# Mutating a minibinder against an adenylyltransferase/cytidyltransferase family protein

The target is an adenylyltransferase/cytidyltransferase family protein.

Target sequence: MRKVMVFGTFDVLHPGHLFLFEQAKQHGHFLIVIVAHDKTAHKVKGHKTTFNEQKRLNAVLSVPVVDFATLGHLDDVYKVLEEYCPDVVCLGYDQQAFTDRLVTELKKRRLQSRIIRLPAYKPEKFKSSLLKKEGVVKSVVTIFS

Starting binder sequence: NEELKEFEKFMLKMMKYLKNKKQEKSLMRYLKREIKETKDKEEKKLLKKLKKKFEKWVEEQKKKNQ

Every structure and effect described here comes from a computed prediction rather than a measurement.

## The binder's loop and second helix

For p.Leu18Tyr + p.Glu34Thr, predicted binding to the target is far lower than for the starting binder, our first parent sequence. Binder Leu18 sits in a loop against target Phe68, while binder Glu34 has no consistent partner. The candidate cannot be placed reliably on the target. Tyrosine may be too bulky here, but neither mutation is tested alone.

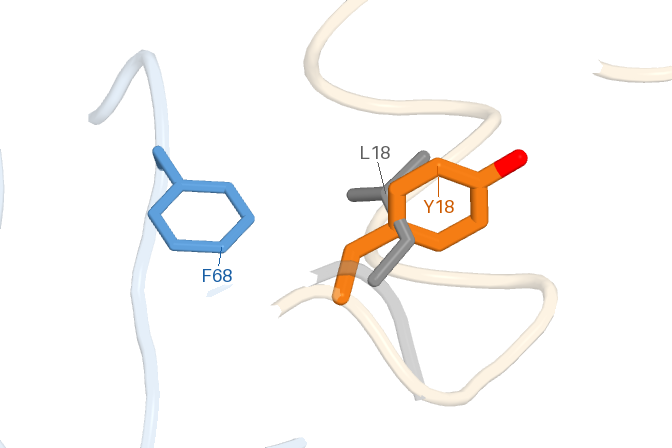
Close-up of p.Leu18Tyr beside target Phe68, with the old side chain gray, the new one orange and target residues blue. Only one of the repeated predictions is pictured each time, with dashes for its possible hydrogen bonds; a bond that most other predictions lack is treated as absent in the text.

Computationally, the binder carrying p.Lys22Asp + p.Arg33Lys compares unfavorably with the parent sequence. In the second helix, position 22 shifts from target Asn58 to Leu61. Binder Lys33 loses the salt bridge that arginine makes with target Asp67, yet stays near the like charge of target Lys25. Keeping a repulsion while losing an attraction may explain the decline, though Asp22 could contribute.

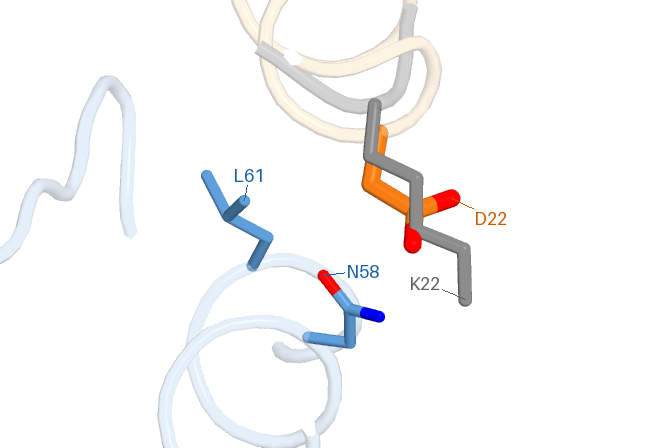
Close-up of p.Lys22Asp with target Asn58 and Leu61.

## The two helices facing the target

After p.Glu3Leu + p.Met14Tyr, the binder is predicted to bind much more loosely. In the parent sequence's first helix, Glu3 hydrogen-bonds to the backbone of target Met1, and Met14 nestles among target Phe30, Phe68 and Tyr84. The candidate's placement is uncertain. Leucine cannot make that bond, and a rigid tyrosine may fit the aromatic cluster less well than flexible methionine.

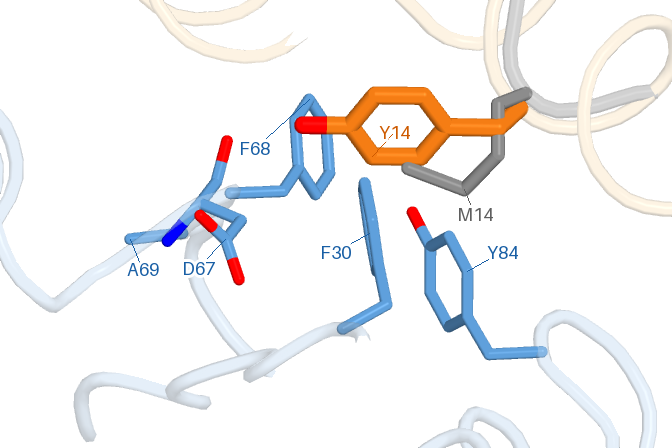
Close-up of p.Met14Tyr, overlaid on the parent sequence's pose, with target Phe30, Asp67, Phe68, Ala69 and Tyr84.

The predicted affinity of p.Arg29His + p.Glu34Asp sinks far below that of the parent sequence. Binder Arg29 hydrogen-bonds to the backbone of target Leu61, Val63 and Val66, whereas Glu34 makes no lasting contact. No dependable complex emerges. Histidine is shorter and offers fewer hydrogen-bond donors, making it the likelier cause.

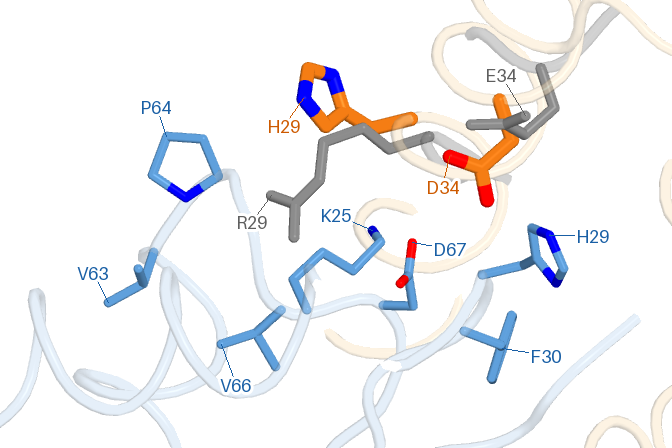
Close-up of p.Arg29His + p.Glu34Asp with target residues including Val63, Pro64 and Val66.

If the binder takes on p.Glu3Val + p.Phe10Glu, its engagement with the target is expected to be severely impaired. Binder Phe10 lies across Lys3, Phe30, Ile32 and Tyr84 of the target, and the mutated binder finds no convincing position. Burying a charge on this largely nonpolar patch is probably costly, and valine also gives up Glu3's hydrogen bond.

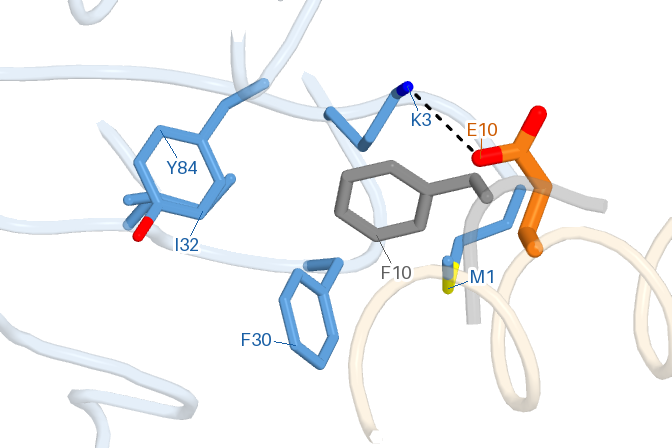
Close-up of p.Phe10Glu with target Met1, Lys3, Phe30, Ile32 and Tyr84.

The p.Lys13Tyr candidate shows sharply reduced binding in the prediction. Binder Lys13 rests against target Glu83 and hydrogen-bonds to the backbone of target Glu82 and Glu83. With tyrosine, the arrangement of the complex becomes unclear. This acidic helix end plausibly prefers a flexible, positive side chain to a ring.

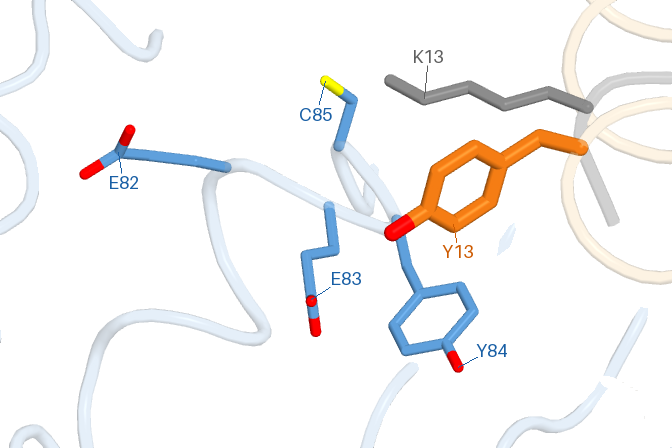
Close-up of p.Lys13Tyr with target Glu82, Glu83, Tyr84 and Cys85.

For p.Tyr30Phe + p.Glu34His, predicted binding is steady. The binder's ring at position 30 still meets target Phe30 and Asp67 and now reaches target Met1, so its hydroxyl seems dispensable. Binder His34 stays unengaged, although binder Lys13 and Gln23 shed some contacts. The parent sequence is retained.

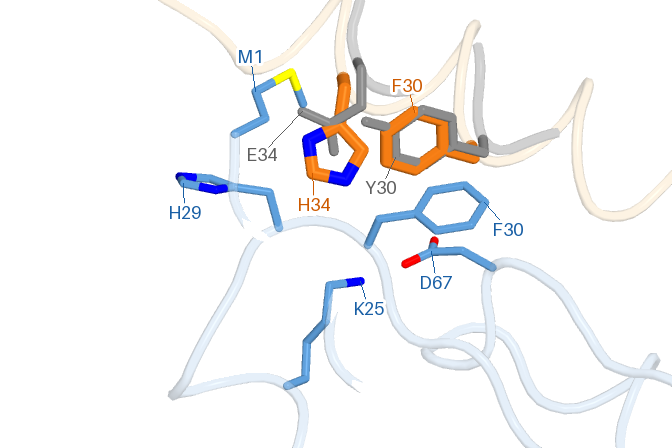
Close-up of p.Tyr30Phe + p.Glu34His with target residues including Met1, Phe30 and Asp67.

In the computation, the binder carrying p.Glu3Phe + p.Phe10Ile compares very unfavorably with the parent sequence. No trustworthy binding geometry appears. Isoleucine is nonpolar, but may lack the broad face that binder Phe10 lays over target Phe30 and Tyr84. Glu3's bond to target Met1 is also removed, so either mutation could be the cause.

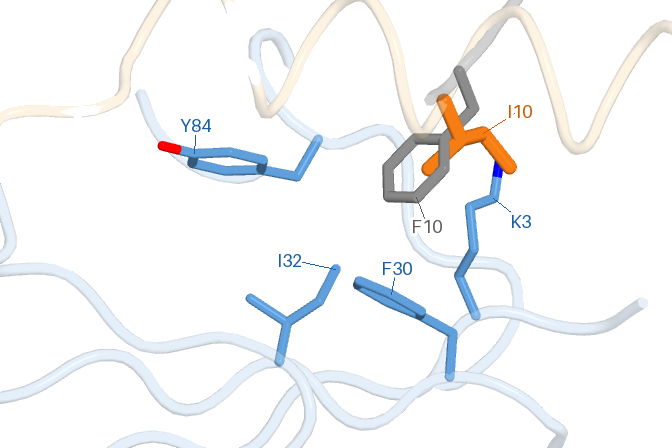
Close-up of p.Phe10Ile, overlaid on the parent sequence's pose, with target Lys3, Phe30, Ile32 and Tyr84.

After p.Phe7Ala + p.Lys13Phe, the binder is expected to bind far more loosely. Alanine removes the ring that covers target Met1 and Phe30, and phenylalanine removes the amine that bonds to target Glu82 and Glu83. The complex is again poorly defined. This echoes the tyrosine result at position 13, so Ala7 need not be responsible.

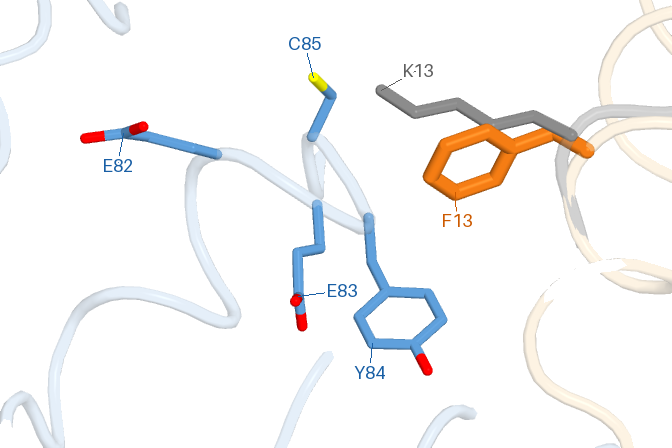
Close-up of p.Lys13Phe with target Glu82, Glu83, Tyr84 and Cys85.

## The second helix and its surroundings

The modelled affinity of p.Lys22Gln stays level with that of the parent sequence, which is kept. Binder Gln22 touches target Leu61 instead of Asn58. Binder hydrogen bonds from Lys13 to target Glu82 and from Gln23 to target Thr70 disappear at no evident cost. Position 22 does not seem to need a positive charge.

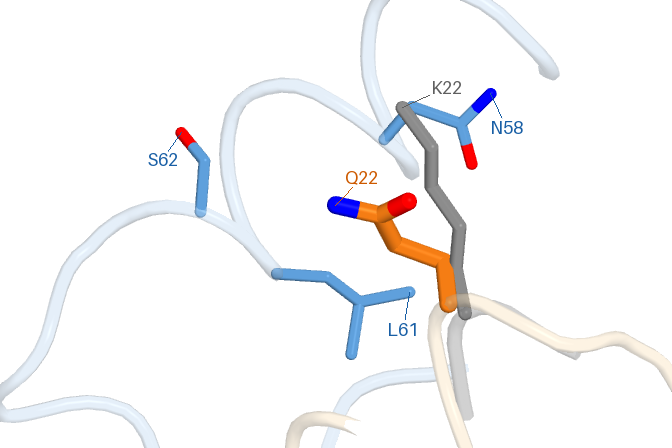
Close-up of p.Lys22Gln with target Asn58, Leu61 and Ser62.

If the binder takes on p.Ser26Ala, its engagement is predicted to be enhanced. Binder Ser26 hydrogen-bonds to the backbone of target Asp67, whereas alanine only grazes target Leu61, Val66 and Asp67. Binder Arg29 gains contact with target Pro64, while Lys13 and Met14 lose some of theirs. These contacts do not clearly explain the gain, though alanine favors helices and is easier to bury than serine. This candidate becomes the parent sequence.

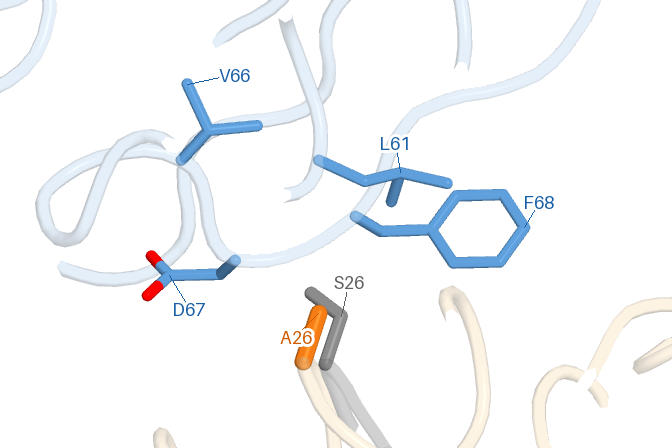
Close-up of p.Ser26Ala with target Leu61, Val66, Asp67 and Phe68.

The p.Tyr30Phe candidate shows essentially unchanged predicted binding. The ring keeps its place against target Phe30 and Asp67, again suggesting that the hydroxyl adds little. Binder Glu34 picks up target Met1, while binder Leu4, Phe7 and Arg33 lose contacts. The mutation is not adopted here.

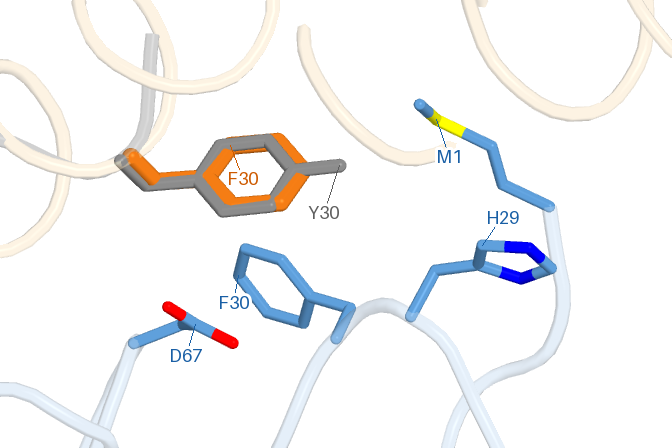
Close-up of p.Tyr30Phe with target Met1, His29, Phe30 and Asp67.

For p.Lys41Pro, computed binding is steady. Position 41 belongs to the binder's third helix, and neither side chain engages the target, which probably explains the tolerance. Only binder Leu4's contact with target Met1 lapses, and the parent sequence stays.

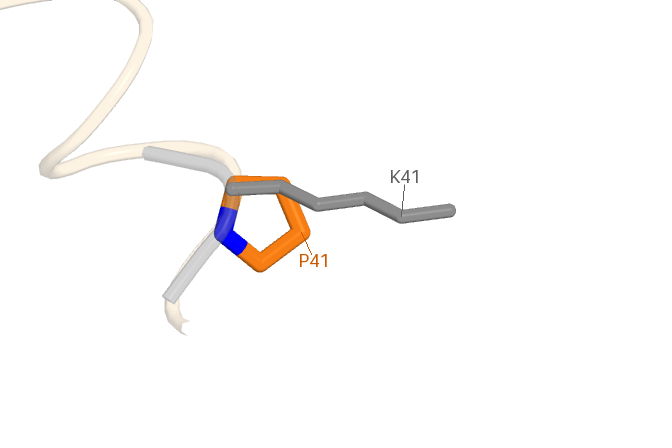
Close-up of p.Lys41Pro, with no target residue near enough to be drawn.

Computationally, the binder carrying p.Arg29Ile fares far worse than the parent sequence. Isoleucine loses arginine's backbone bonds to target Leu61, Val63 and Val66 and its contact with target Pro64. New contacts from binder Met14, Tyr17 and Gln23 do not compensate. This single mutation suggests that the target loop needs arginine's reach and hydrogen-bond donors, consistent with the histidine candidate.

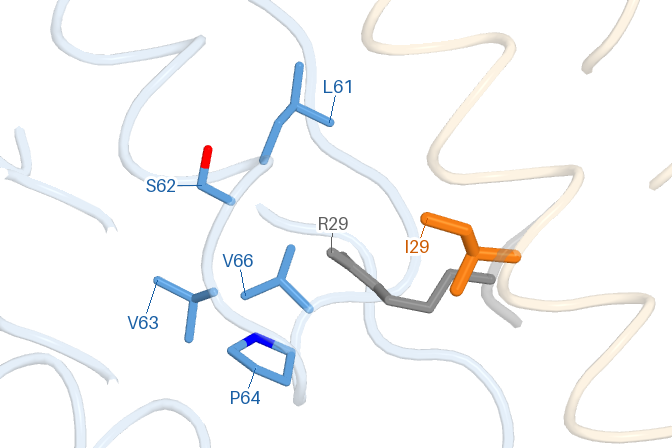
Close-up of p.Arg29Ile with target Leu61, Ser62, Val63, Pro64 and Val66.

After p.Tyr30Phe + p.Arg33Val, the binder is predicted to bind more loosely. The ring at position 30 keeps its partners, but valine abandons arginine's salt bridge to target Asp67 and backbone bond to target Pro64. Since p.Tyr30Phe alone is neutral, the decline points to position 33. Those bonds apparently outweigh any repulsion from target Lys25.

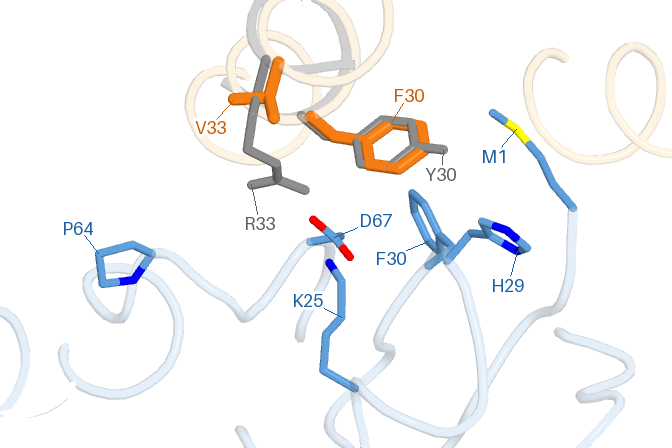
Close-up of p.Tyr30Phe + p.Arg33Val with target residues including Lys25, Phe30, Pro64 and Asp67.

## Around target Phe68, Met1 and Leu61

The predicted affinity of p.Leu18Val + p.Tyr30Phe rises above that of the parent sequence. Binder Val18 only brushes target Phe68, which binder Tyr17 now contacts. Binder Phe10 gains target Met1 and binder Met14 regains target Phe30, while binder Glu3, Leu4 and Phe7 lose contacts. The ring at position 30 keeps its partners and is neutral alone, so the smaller valine may be letting the first helix settle differently. Both mutations enter the parent sequence.

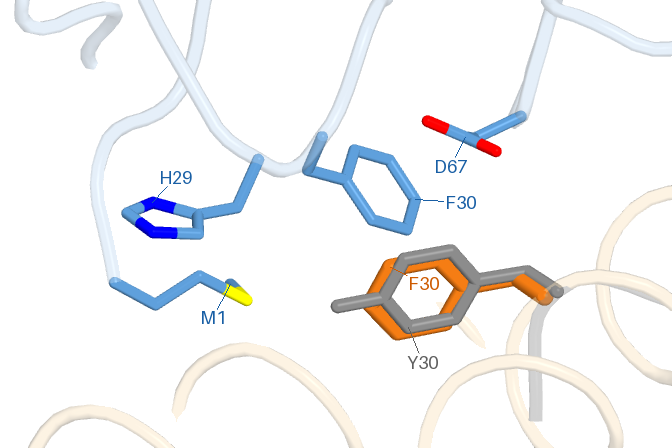
Close-up of p.Tyr30Phe with target Met1, His29, Phe30 and Asp67.

If the binder takes on p.Phe7Met + p.Lys22Ala, its engagement is expected to be enhanced. Binder Met7 keeps the contact with target Met1, and binder Met11 now joins it. Binder Ala22 retains target Leu61 but releases Asn58. Flexible methionine and helix-friendly alanine could each help, and their effects cannot be separated. Both are carried forward.

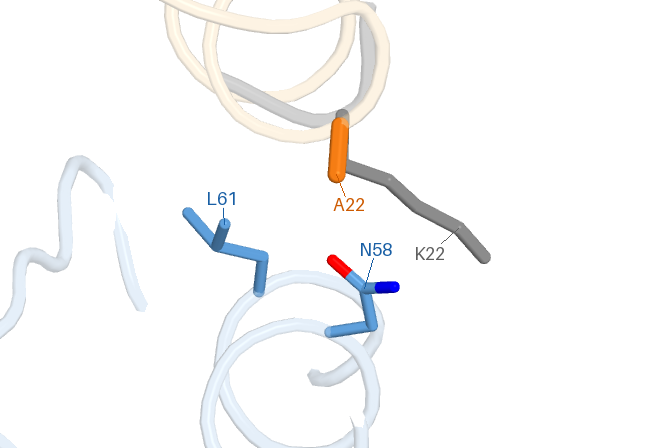
Close-up of p.Lys22Ala with target Asn58 and Leu61.

The p.Ala26Asp candidate shows greatly reduced predicted binding. Aspartate presses against target Leu61, where alanine makes only light contact, and binder Arg29 loses its backbone bonds to target Leu61 and Val63. A larger, negative side chain near target Asp67 probably disturbs this close fit. The parent sequence stands.

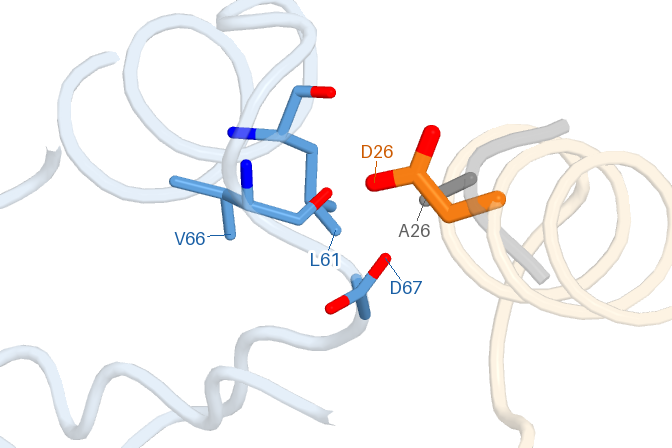
Close-up of p.Ala26Asp with target Leu61, Val66 and Asp67.

## The whole interface

The best design carries p.Phe7Met + p.Leu18Val + p.Lys22Ala + p.Ser26Ala + p.Tyr30Phe. It is predicted to bind far better than the starting binder, with a confidently modelled interface.

Final binder sequence: NEELKEMEKFMLKMMKYVKNKAQEKALMRFLKREIKETKDKEEKKLLKKLKKKFEKWVEEQKKKNQ

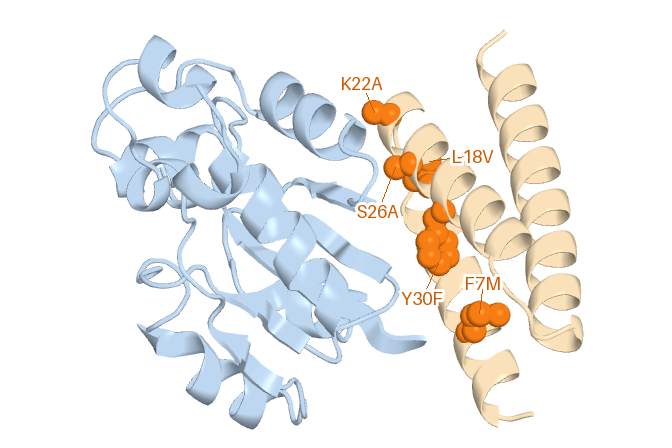
The whole final complex, with the target pale blue, the binder pale orange and side chains that differ from the start as orange spheres.

The predictions favor a nonpolar binder face over target Met1, Phe30, Phe68 and Tyr84, supplied by binder Met7, Phe10, Met11, Met14, Tyr17, Leu27 and Phe30. Position 30 accepts either phenylalanine or tyrosine. Polar anchors border this face: binder Arg29 bonds to the backbone from target Leu61 to Val66, Arg33 pairs with target Asp67, and Lys13 and Gln23 bond to the backbone of target Glu83 and Ala69, respectively.

They also favor small side chains at the close approaches: alanine at binder position 26 and, on the evidence of paired mutations, valine at 18 and alanine at 22. They disfavor replacing either arginine, a ring at position 13 and aspartate at 26. Less certainly, because those mutations come in pairs, they argue against replacing binder Phe10 or putting tyrosine at position 14 or 18.